Student: The site on this ASCH domain-containing protein from Halobacteria mixes charged groups and exposed backbone with oily side chains. How can a nanobody cover the oily parts while replacing the hydrogen bonds that the polar parts make with water?

The target sequence is MSESDPADASANDPADLLPNDRVKQAALSGDVTQLHRGNRYGEEGDTFDIDGVTFELTEVTERKLGDMTDEDAKREGSPSLAAYKERMVEAHGGNFEWDDDADVVRHQFARVE

The starting nanobody is QVQLQESGGGLVQPGGSLRLSCAASGRIFSNYGMSWFRQAPGKEREFVAVASSRRGKAFYADSVQGRFTVSRDDAKNTVYLQMNSLKPEDTAVYYCAINPDFLDPGEFHYWGQGTQVTVSA

The two are predicted to dock like this:
């Protein structure tokens, strides 16, 4: 198993950034314009399709989880960082522990065409 | 998809130790999350331990704090639960759960089949 690293050159399916239909629909509607994930899913300029609509990764930034802000949360479909944190706990069955020092990658994307 | 196999359970006397293993196969990213749960007969499954990210701190249920330790071997995609100072109330089926990317906007953990731990004289 390869480790998560900035040199995952075969991260050639940026669509894995959006792992479920709900978040894909939110991207299509413009309600979600970025996602923080634990791993890198692509590079700036990479494209992916959702239901025939093309998106481009416009910025890909390595950060710490503690760097997230209310504005980040809003771009990811939550009304605040507090709500984002609560959603993460619920999505993980109540056992998600927020660690400000965790390595994350912010992926920003925009619809093209 | 991810498949998990727990091992290392067994019968042990009070005060003894066991080390559980959970080997993962399939598509896992290096910054994965992991947790351990247990279920005693007639009880609901309960939280034991979690390490939400690869480098994150581990957190433990109060009932096991100071006695249990989680760890990982990323080269083998294997997670461990070291259980020391075991008590009869630790008797349960232990399950591991792994999230292939620890920061998933809505994905459930993958679960193993469980391994039985029995603590009795």
């Amino acid at each position: 198993m390869s480790e998560s690293d900035p040199a995952d050159a075969s991260a050639n399916d940026p669509a894995d950034l959006l792992p479920n239909d709900r978040v894909k629909q939110a991207a299509l509607s413009g309600d979600v314009t970025q996602l923080h994930r634990g791993n890198r899913y692509g590079e700036e300029g990479d494209t992916f399709d959702i239901d025939g609509v093309t998106f481009e990764l416009t910025e890909v930034t390595e950060r710490k989880l503690g760097d997230m802000t209310d504005e980040d949360a809003k771009r990811e479909g939550s009304p605040s960082l507090a709500a984002y944190k609560e959603r993460m706990v619920e999505a993980h069955g109540g056992n998600f522990e927020w660690d400000d020092d965790a390595d994350v990658v912010r992926h920003q994307f925009a619809r093209v065409e | 998809q991810v498949q998990l196999q727990e091992s290392g359970g067994g019968l042990v006397q009070p005060g003894g130790s066991l080390r559980l293993s959970c080997a993962a196969s399939g598509r896992i990213f290096s910054n994965y999350g992991m947790s351990w749960f247990r279920q005693a007969p007639g009880k609901e499954r309960e939280f034991v331990a979690v390490a939400s990210s690869r480098r994150g701190k581990a957190f433990y249920a109060d009932s096991v704090q100071g006695r249990f330790t989680v760890s990982r071997d990323d080269a083998k995609n294997t997670v461990y639960l070291q259980m020391n100072s075991l008590k009869p109330e630790d008797t349960a089926v232990y399950y591991c759960a792994i999230n292939p990317d620890f920061l998933d906007p809505g994905e459930f953990h993958y679960w193993g089949q469980g391994t039985q731990v029995t603590v009795s004289a």

Tutor: Every structure and outcome here is a computer prediction, not a laboratory measurement. Numbering runs sequentially along each chain, without an antibody scheme, and changes are always in the binder. Initially, CDR1 lies by target G38, N39 and Y41, CDR2 by target F96 and E97, and CDR3 around target R37 and H92.

Student: The first trial makes G33Y in CDR1 and R54Y in CDR2. What happens?

Tutor: The pair is expected to reduce affinity. Neither original residue has a steady contact. Binder Y33 now meets target H92, and Y54 rests on target D99 and A102, but binder N31 and S52 lose hydrogen bonds to the target backbone. Those losses may outweigh the additions. The starting design remains the running best.

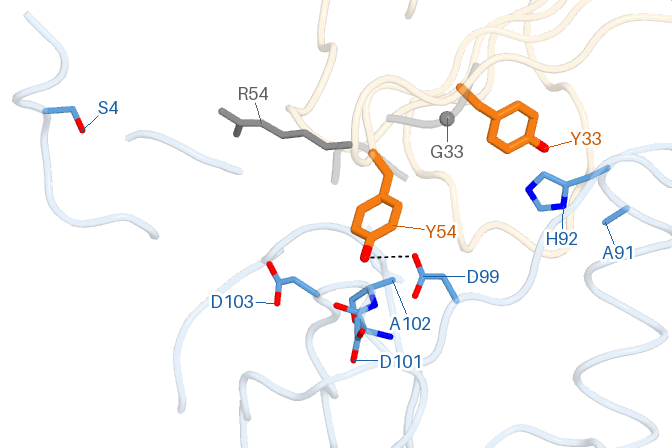
R54Y and G33Y near target H92, D99 and A102, with old side chains gray, new ones orange and target residues blue. In every panel, a dashed line is a polar contact in that particular model; the text goes by what most predictions agree on, which may be fewer bonds.

Student: What about G33Y with S52Y in CDR2 and P105G in CDR3?

Tutor: That brings a large predicted gain and becomes the running best. Binder Y33 reaches target H92. Binder S52 touched target F96 and bonded to the E97 backbone; Y52 contacts both H92 and F96 and bonds to the N95 backbone. Binder G105 gives up proline's contacts with target P19, R37 and R87, only grazing A91 and H92. The pose shifts, and binder R54 and R55 form salt bridges with target D103 and D99, respectively. Aromatic packing and a more flexible loop may both help, but their effects cannot be separated.

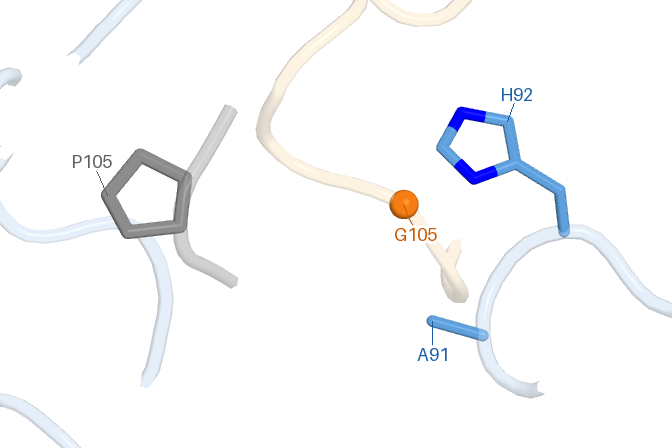
P105G near target A91 and H92, with the old binder laid onto the new pose.

Student: Building on that, how do F102K and D104S in CDR3 fare?

Tutor: They are predicted to be very harmful, and no reliable pose emerges. Binder F102 sat against target G38, F96, A102 and V104, while binder D104 paired with target R37. Lysine probably suits that largely nonpolar patch poorly, and serine cannot form the salt bridge.

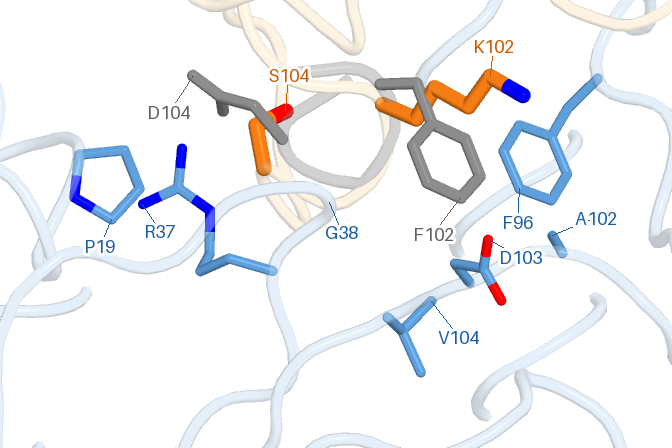
F102K and D104S with target R37, F96, A102 and V104.

Student: And F29L and N31D in CDR1, with F59A in CDR2?

Tutor: Expect a large loss of affinity, with the binder's placement uncertain. Binder F29 covered target N39 and Y41, and F59 covered target N95 and F96. Binder N31 hydrogen-bonded to the backbone of target G38 and D103. Both rings disappear, and aspartate lacks asparagine's side-chain donor, so any of these could contribute.

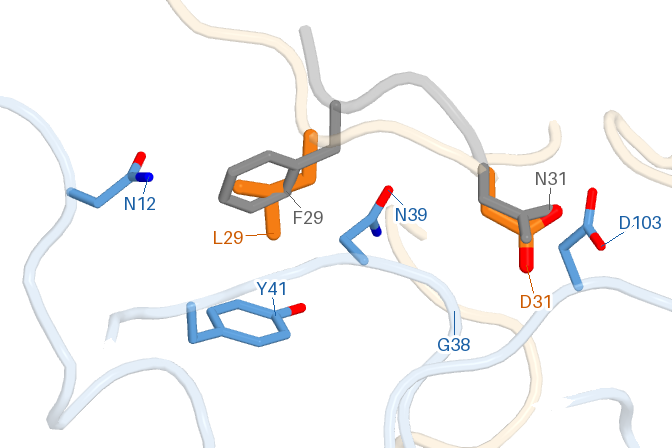
F29L and N31D near target G38, N39, Y41 and D103, with the variant laid onto the earlier pose.

Student: Suppose we combine R27H in CDR1 with R54W and D104M?

Tutor: The predicted loss is large. Binder R27 bonded to target A11, N12 and D16, whereas histidine just touches S10. Binder W54 trades a salt bridge with target D103 for contact with F96. Binder M104 lies against target R37 without pairing with its charge, and binder D101 loses its bridge to R37 too. The new packing seems a poor substitute for these charge pairs.

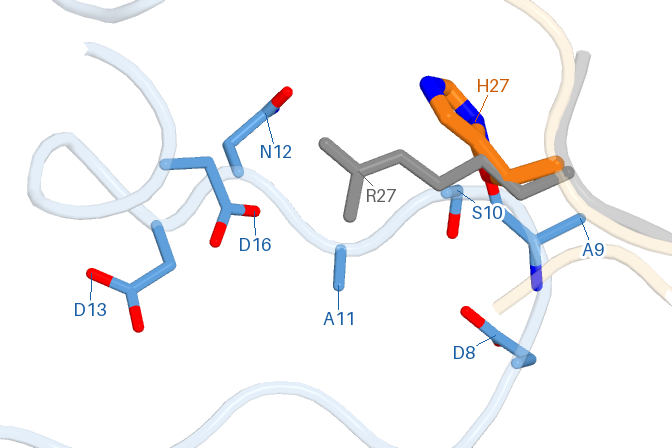
R27H near target S10, A11, N12 and D16.

Student: What do N31F and, in CDR3, G106S do?

Tutor: They are expected to reduce affinity sharply, leaving no dependable pose. Phenylalanine cannot reproduce binder N31's side-chain hydrogen bonds to the target backbone. Binder G106 made a backbone hydrogen bond with target A91, which even a small side chain might disturb.

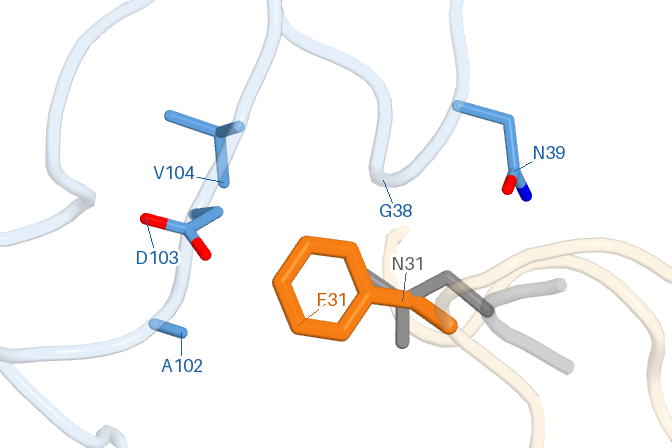
N31F beside target G38, N39 and D103.

Student: How about F29N with D101A and L103W in CDR3?

Tutor: That set is predicted to be very harmful, and the complex cannot be modelled confidently. Binder D101 paired with target R37 and hydrogen-bonded to G38, N39 and Y41; alanine has no polar side chain for this. Binder L103 nestled among target H36, R37, L65, M88 and V104, where tryptophan may be too bulky. Binder F29's ring is lost as well.

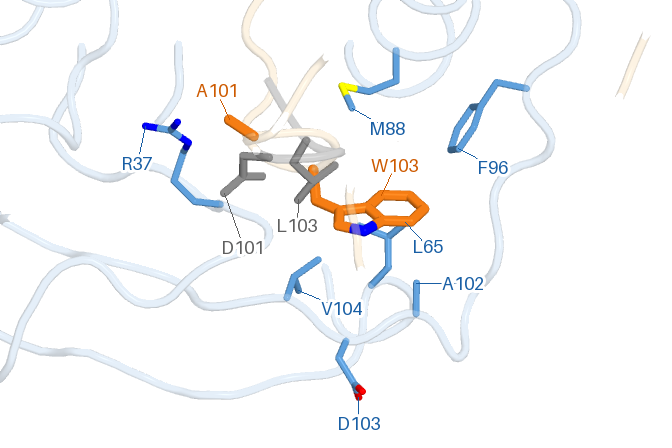
L103W and D101A with target R37, L65, M88 and V104.

Student: What comes of Y52R, K57Q and F59D, all in CDR2?

Tutor: A large predicted loss. Binder R52 still bonds to the target N95 backbone, but lacks tyrosine's packing on H92 and F96. Binder D59 drops phenylalanine's contacts with target N95 and F96, and Q57 loses lysine's faint touch on target E97. The pose shifts. This patch appears to prefer rings to charges.

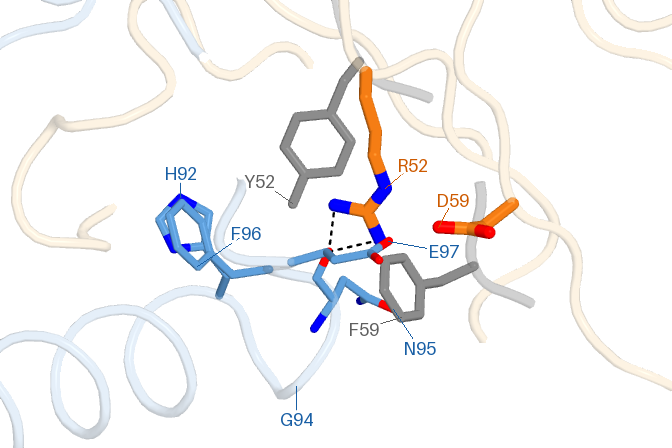
Y52R and F59D near target H92, N95, F96 and E97.

Student: And Y33S together with L103E?

Tutor: Predicted affinity drops steeply, with no convincing pose. Serine removes the binder ring that lay on target H92. Glutamate replaces a leucine lodged against target L65, M88 and V104, where shedding water from a carboxylate is probably costly despite the nearby R37.

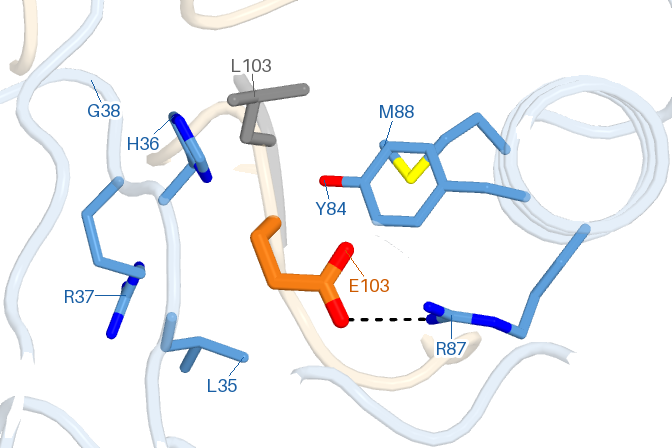
L103E with target H36, R37, Y84 and M88.

Student: What happens with R55N and F59V in CDR2?

Tutor: They give a large predicted loss. Binder R55 lay along target D99, D101 and A102, forming a salt bridge with D99; asparagine makes no lasting contact. Binder V59 keeps target N95 but no longer reaches F96. A new bridge from binder K57 to target E97 apparently cannot compensate.

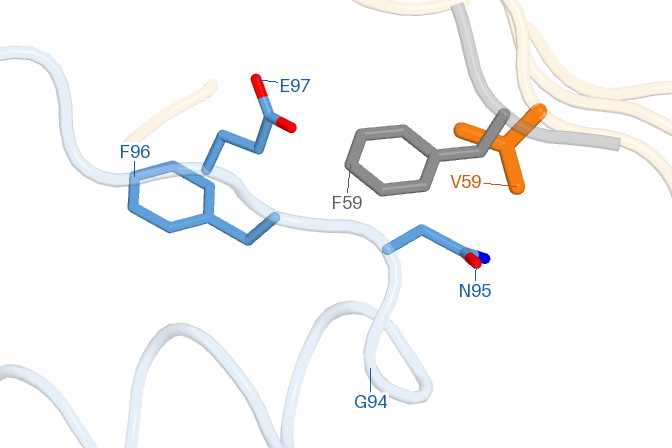
F59V beside target N95, F96 and E97.

Student: What if tyrosines go in together, as F29Y, R54Y and F102Y?

Tutor: That is expected to reduce affinity. Binder Y29 adds hydrogen bonds to target D13 and D16, and Y54 swaps the target D103 salt bridge for bonds to D99 and A102. Binder Y102 keeps target F96 but loses packing on G38, A102 and V104, perhaps because its hydroxyl fits poorly. Binder R27 and N31 also lose bonds. R54Y has now appeared in two predicted losses, though never alone.

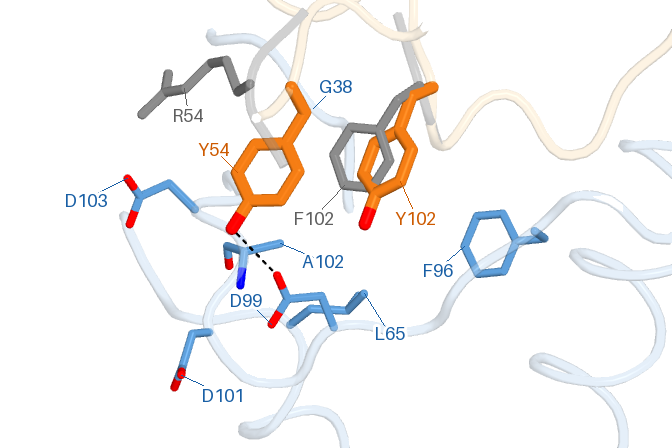
F102Y and R54Y near target G38, F96, D99, A102 and D103.

Student: How do R55K, L103K and D104S fare?

Tutor: They are predicted to be very harmful, with the pose unresolved. Binder K55 keeps the charge that paired with target D99. However, binder K103 brings a positive charge to leucine's nonpolar niche beside target R37, while S104 removes an acid that paired with that arginine. Repulsion is a plausible explanation.

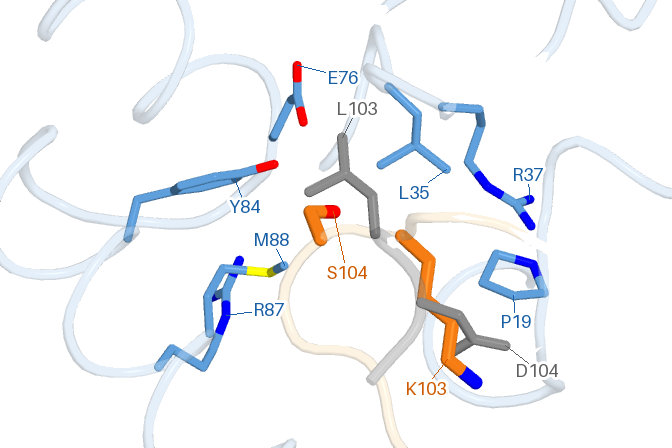
L103K and D104S with target P19, R37, Y84 and M88.

Student: And F29P with Y32N, both in CDR1?

Tutor: This pair is expected to enhance affinity and becomes the running best. Binder P29 touches target N12 and N39, where phenylalanine touched N39 and Y41. Neither residue at binder position 32 makes steady contact, and binder S30 and N31 each lose a hydrogen bond. The contacts do not explain the gain. Proline may steady the loop, but that is conjecture.

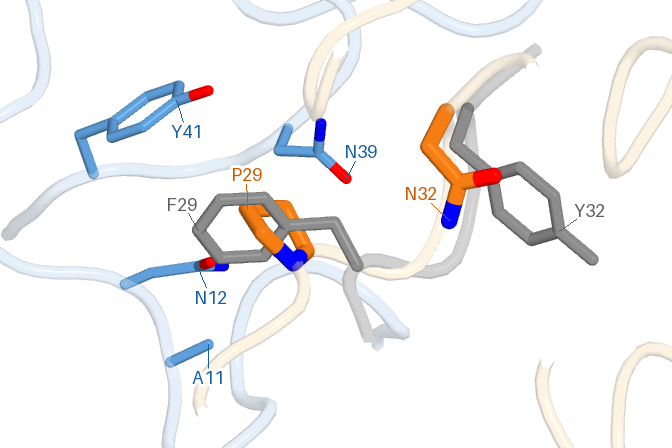
F29P and Y32N near target N12, N39 and Y41.

Student: From there, what do Y33L and D101T do?

Tutor: They cause a large predicted loss, and no trustworthy pose remains. Leucine replaces the binder ring against target H92. Threonine can hydrogen-bond, but it lacks binder D101's charge for target R37 and probably cannot sustain the network with G38, N39 and Y41.

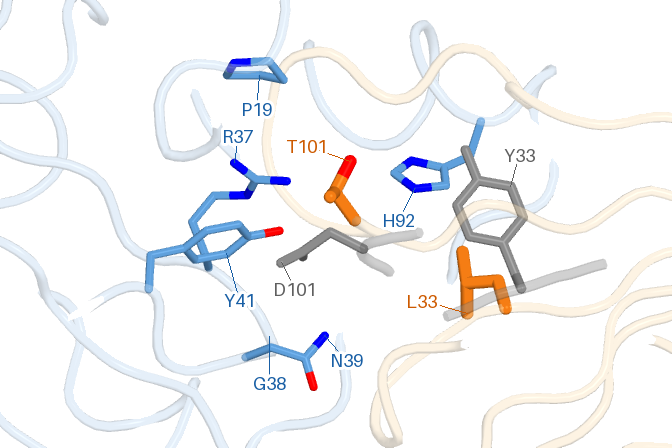
D101T and Y33L with target R37, G38, N39, Y41 and H92.

Student: What about D101P and L103R?

Tutor: Affinity is expected to fall sharply, again without a reliable pose. Proline removes the binder carboxylate that engaged target R37, N39 and Y41, and restricts the backbone. Arginine puts a long cation where leucine met target L65 and V104, probably an awkward fit beside R37.

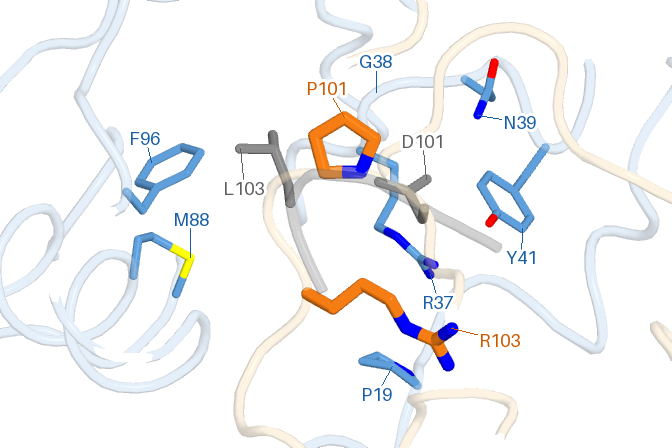
L103R and D101P near target R37, N39, Y41 and M88.

Student: How does the combination of P29Y, D104E and G105N turn out?

Tutor: It is predicted to be very harmful. Binder Y29 keeps proline's partners and adds target Y41 and a hydrogen bond to D16. Binder E104 keeps target P19 and gains a salt bridge with R37, which D104 lacks in the running best. Binder N105, like glycine, only brushes the target. Yet binder Y52 and F59 lose contacts with target N95, so local additions may come at the expense of fit elsewhere.

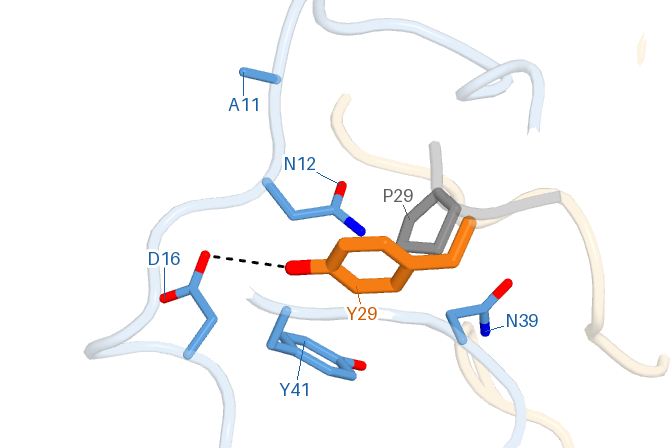
P29Y near target N12, D16, N39 and Y41.

Student: And L103A with G105N?

Tutor: The result is a large predicted loss. Binder A103 retains only target R37, losing leucine's contacts with H36, L65 and V104. Binder N105 skims target N20, R22 and A91. The pose shifts, and binder F59 leaves target F96. An underfilled niche is a likely cause, although G105N, shared with the previous trial, may contribute.

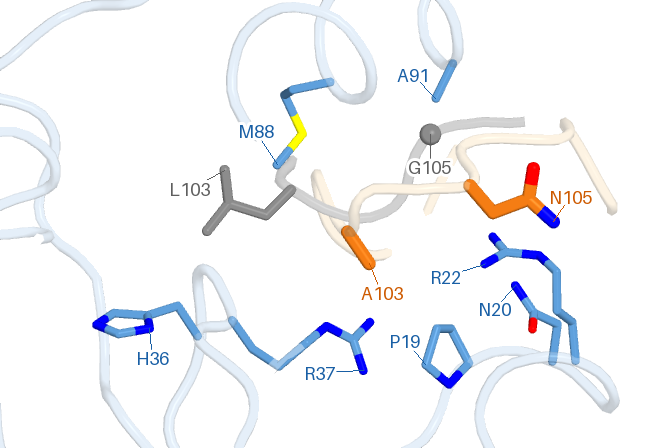
L103A and G105N with target N20, R22, H36, R37 and A91.

Student: Which design is best overall?

Tutor: The one carrying F29P, Y32N, G33Y, S52Y and P105G. It shows a large predicted gain over the start and a confidently modelled interface.

Its sequence is QVQLQESGGGLVQPGGSLRLSCAASGRIPSNNYMSWFRQAPGKEREFVAVAYSRRGKAFYADSVQGRFTVSRDDAKNTVYLQMNSLKPEDTAVYYCAINPDFLDGGEFHYWGQGTQVTVSA

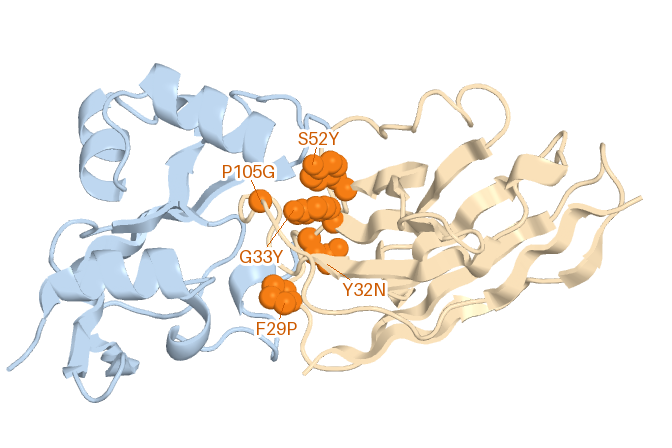
The final complex, with the target pale blue, the binder pale orange and side chains that differ from the start as orange spheres.

Student: So what does this target want from a binder?

Tutor: Changes always come in groups here, so single-position preferences are inferences. The predictions favor a CDR3 with aspartate at 101 for target R37, G38, N39 and Y41, phenylalanine at 102 against target F96 and V104, and leucine at 103 by target H36 and L65. They favor aromatic rings at binder positions 33, 52 and 59, covering target H92, N95 and F96. Around that core, binder N31 bonds to the target backbone, R27 reaches target A11, and R55 pairs with target D99. The favored loops also carry P29, N32 and glycines at 105 and 106.

The predictions disfavor removing binder D101's carboxylate, putting a charged, tiny or bulky residue at 103, and stripping away the rings around target H92 and F96. They also warn against adding contacts at the edge if the existing fit is disturbed.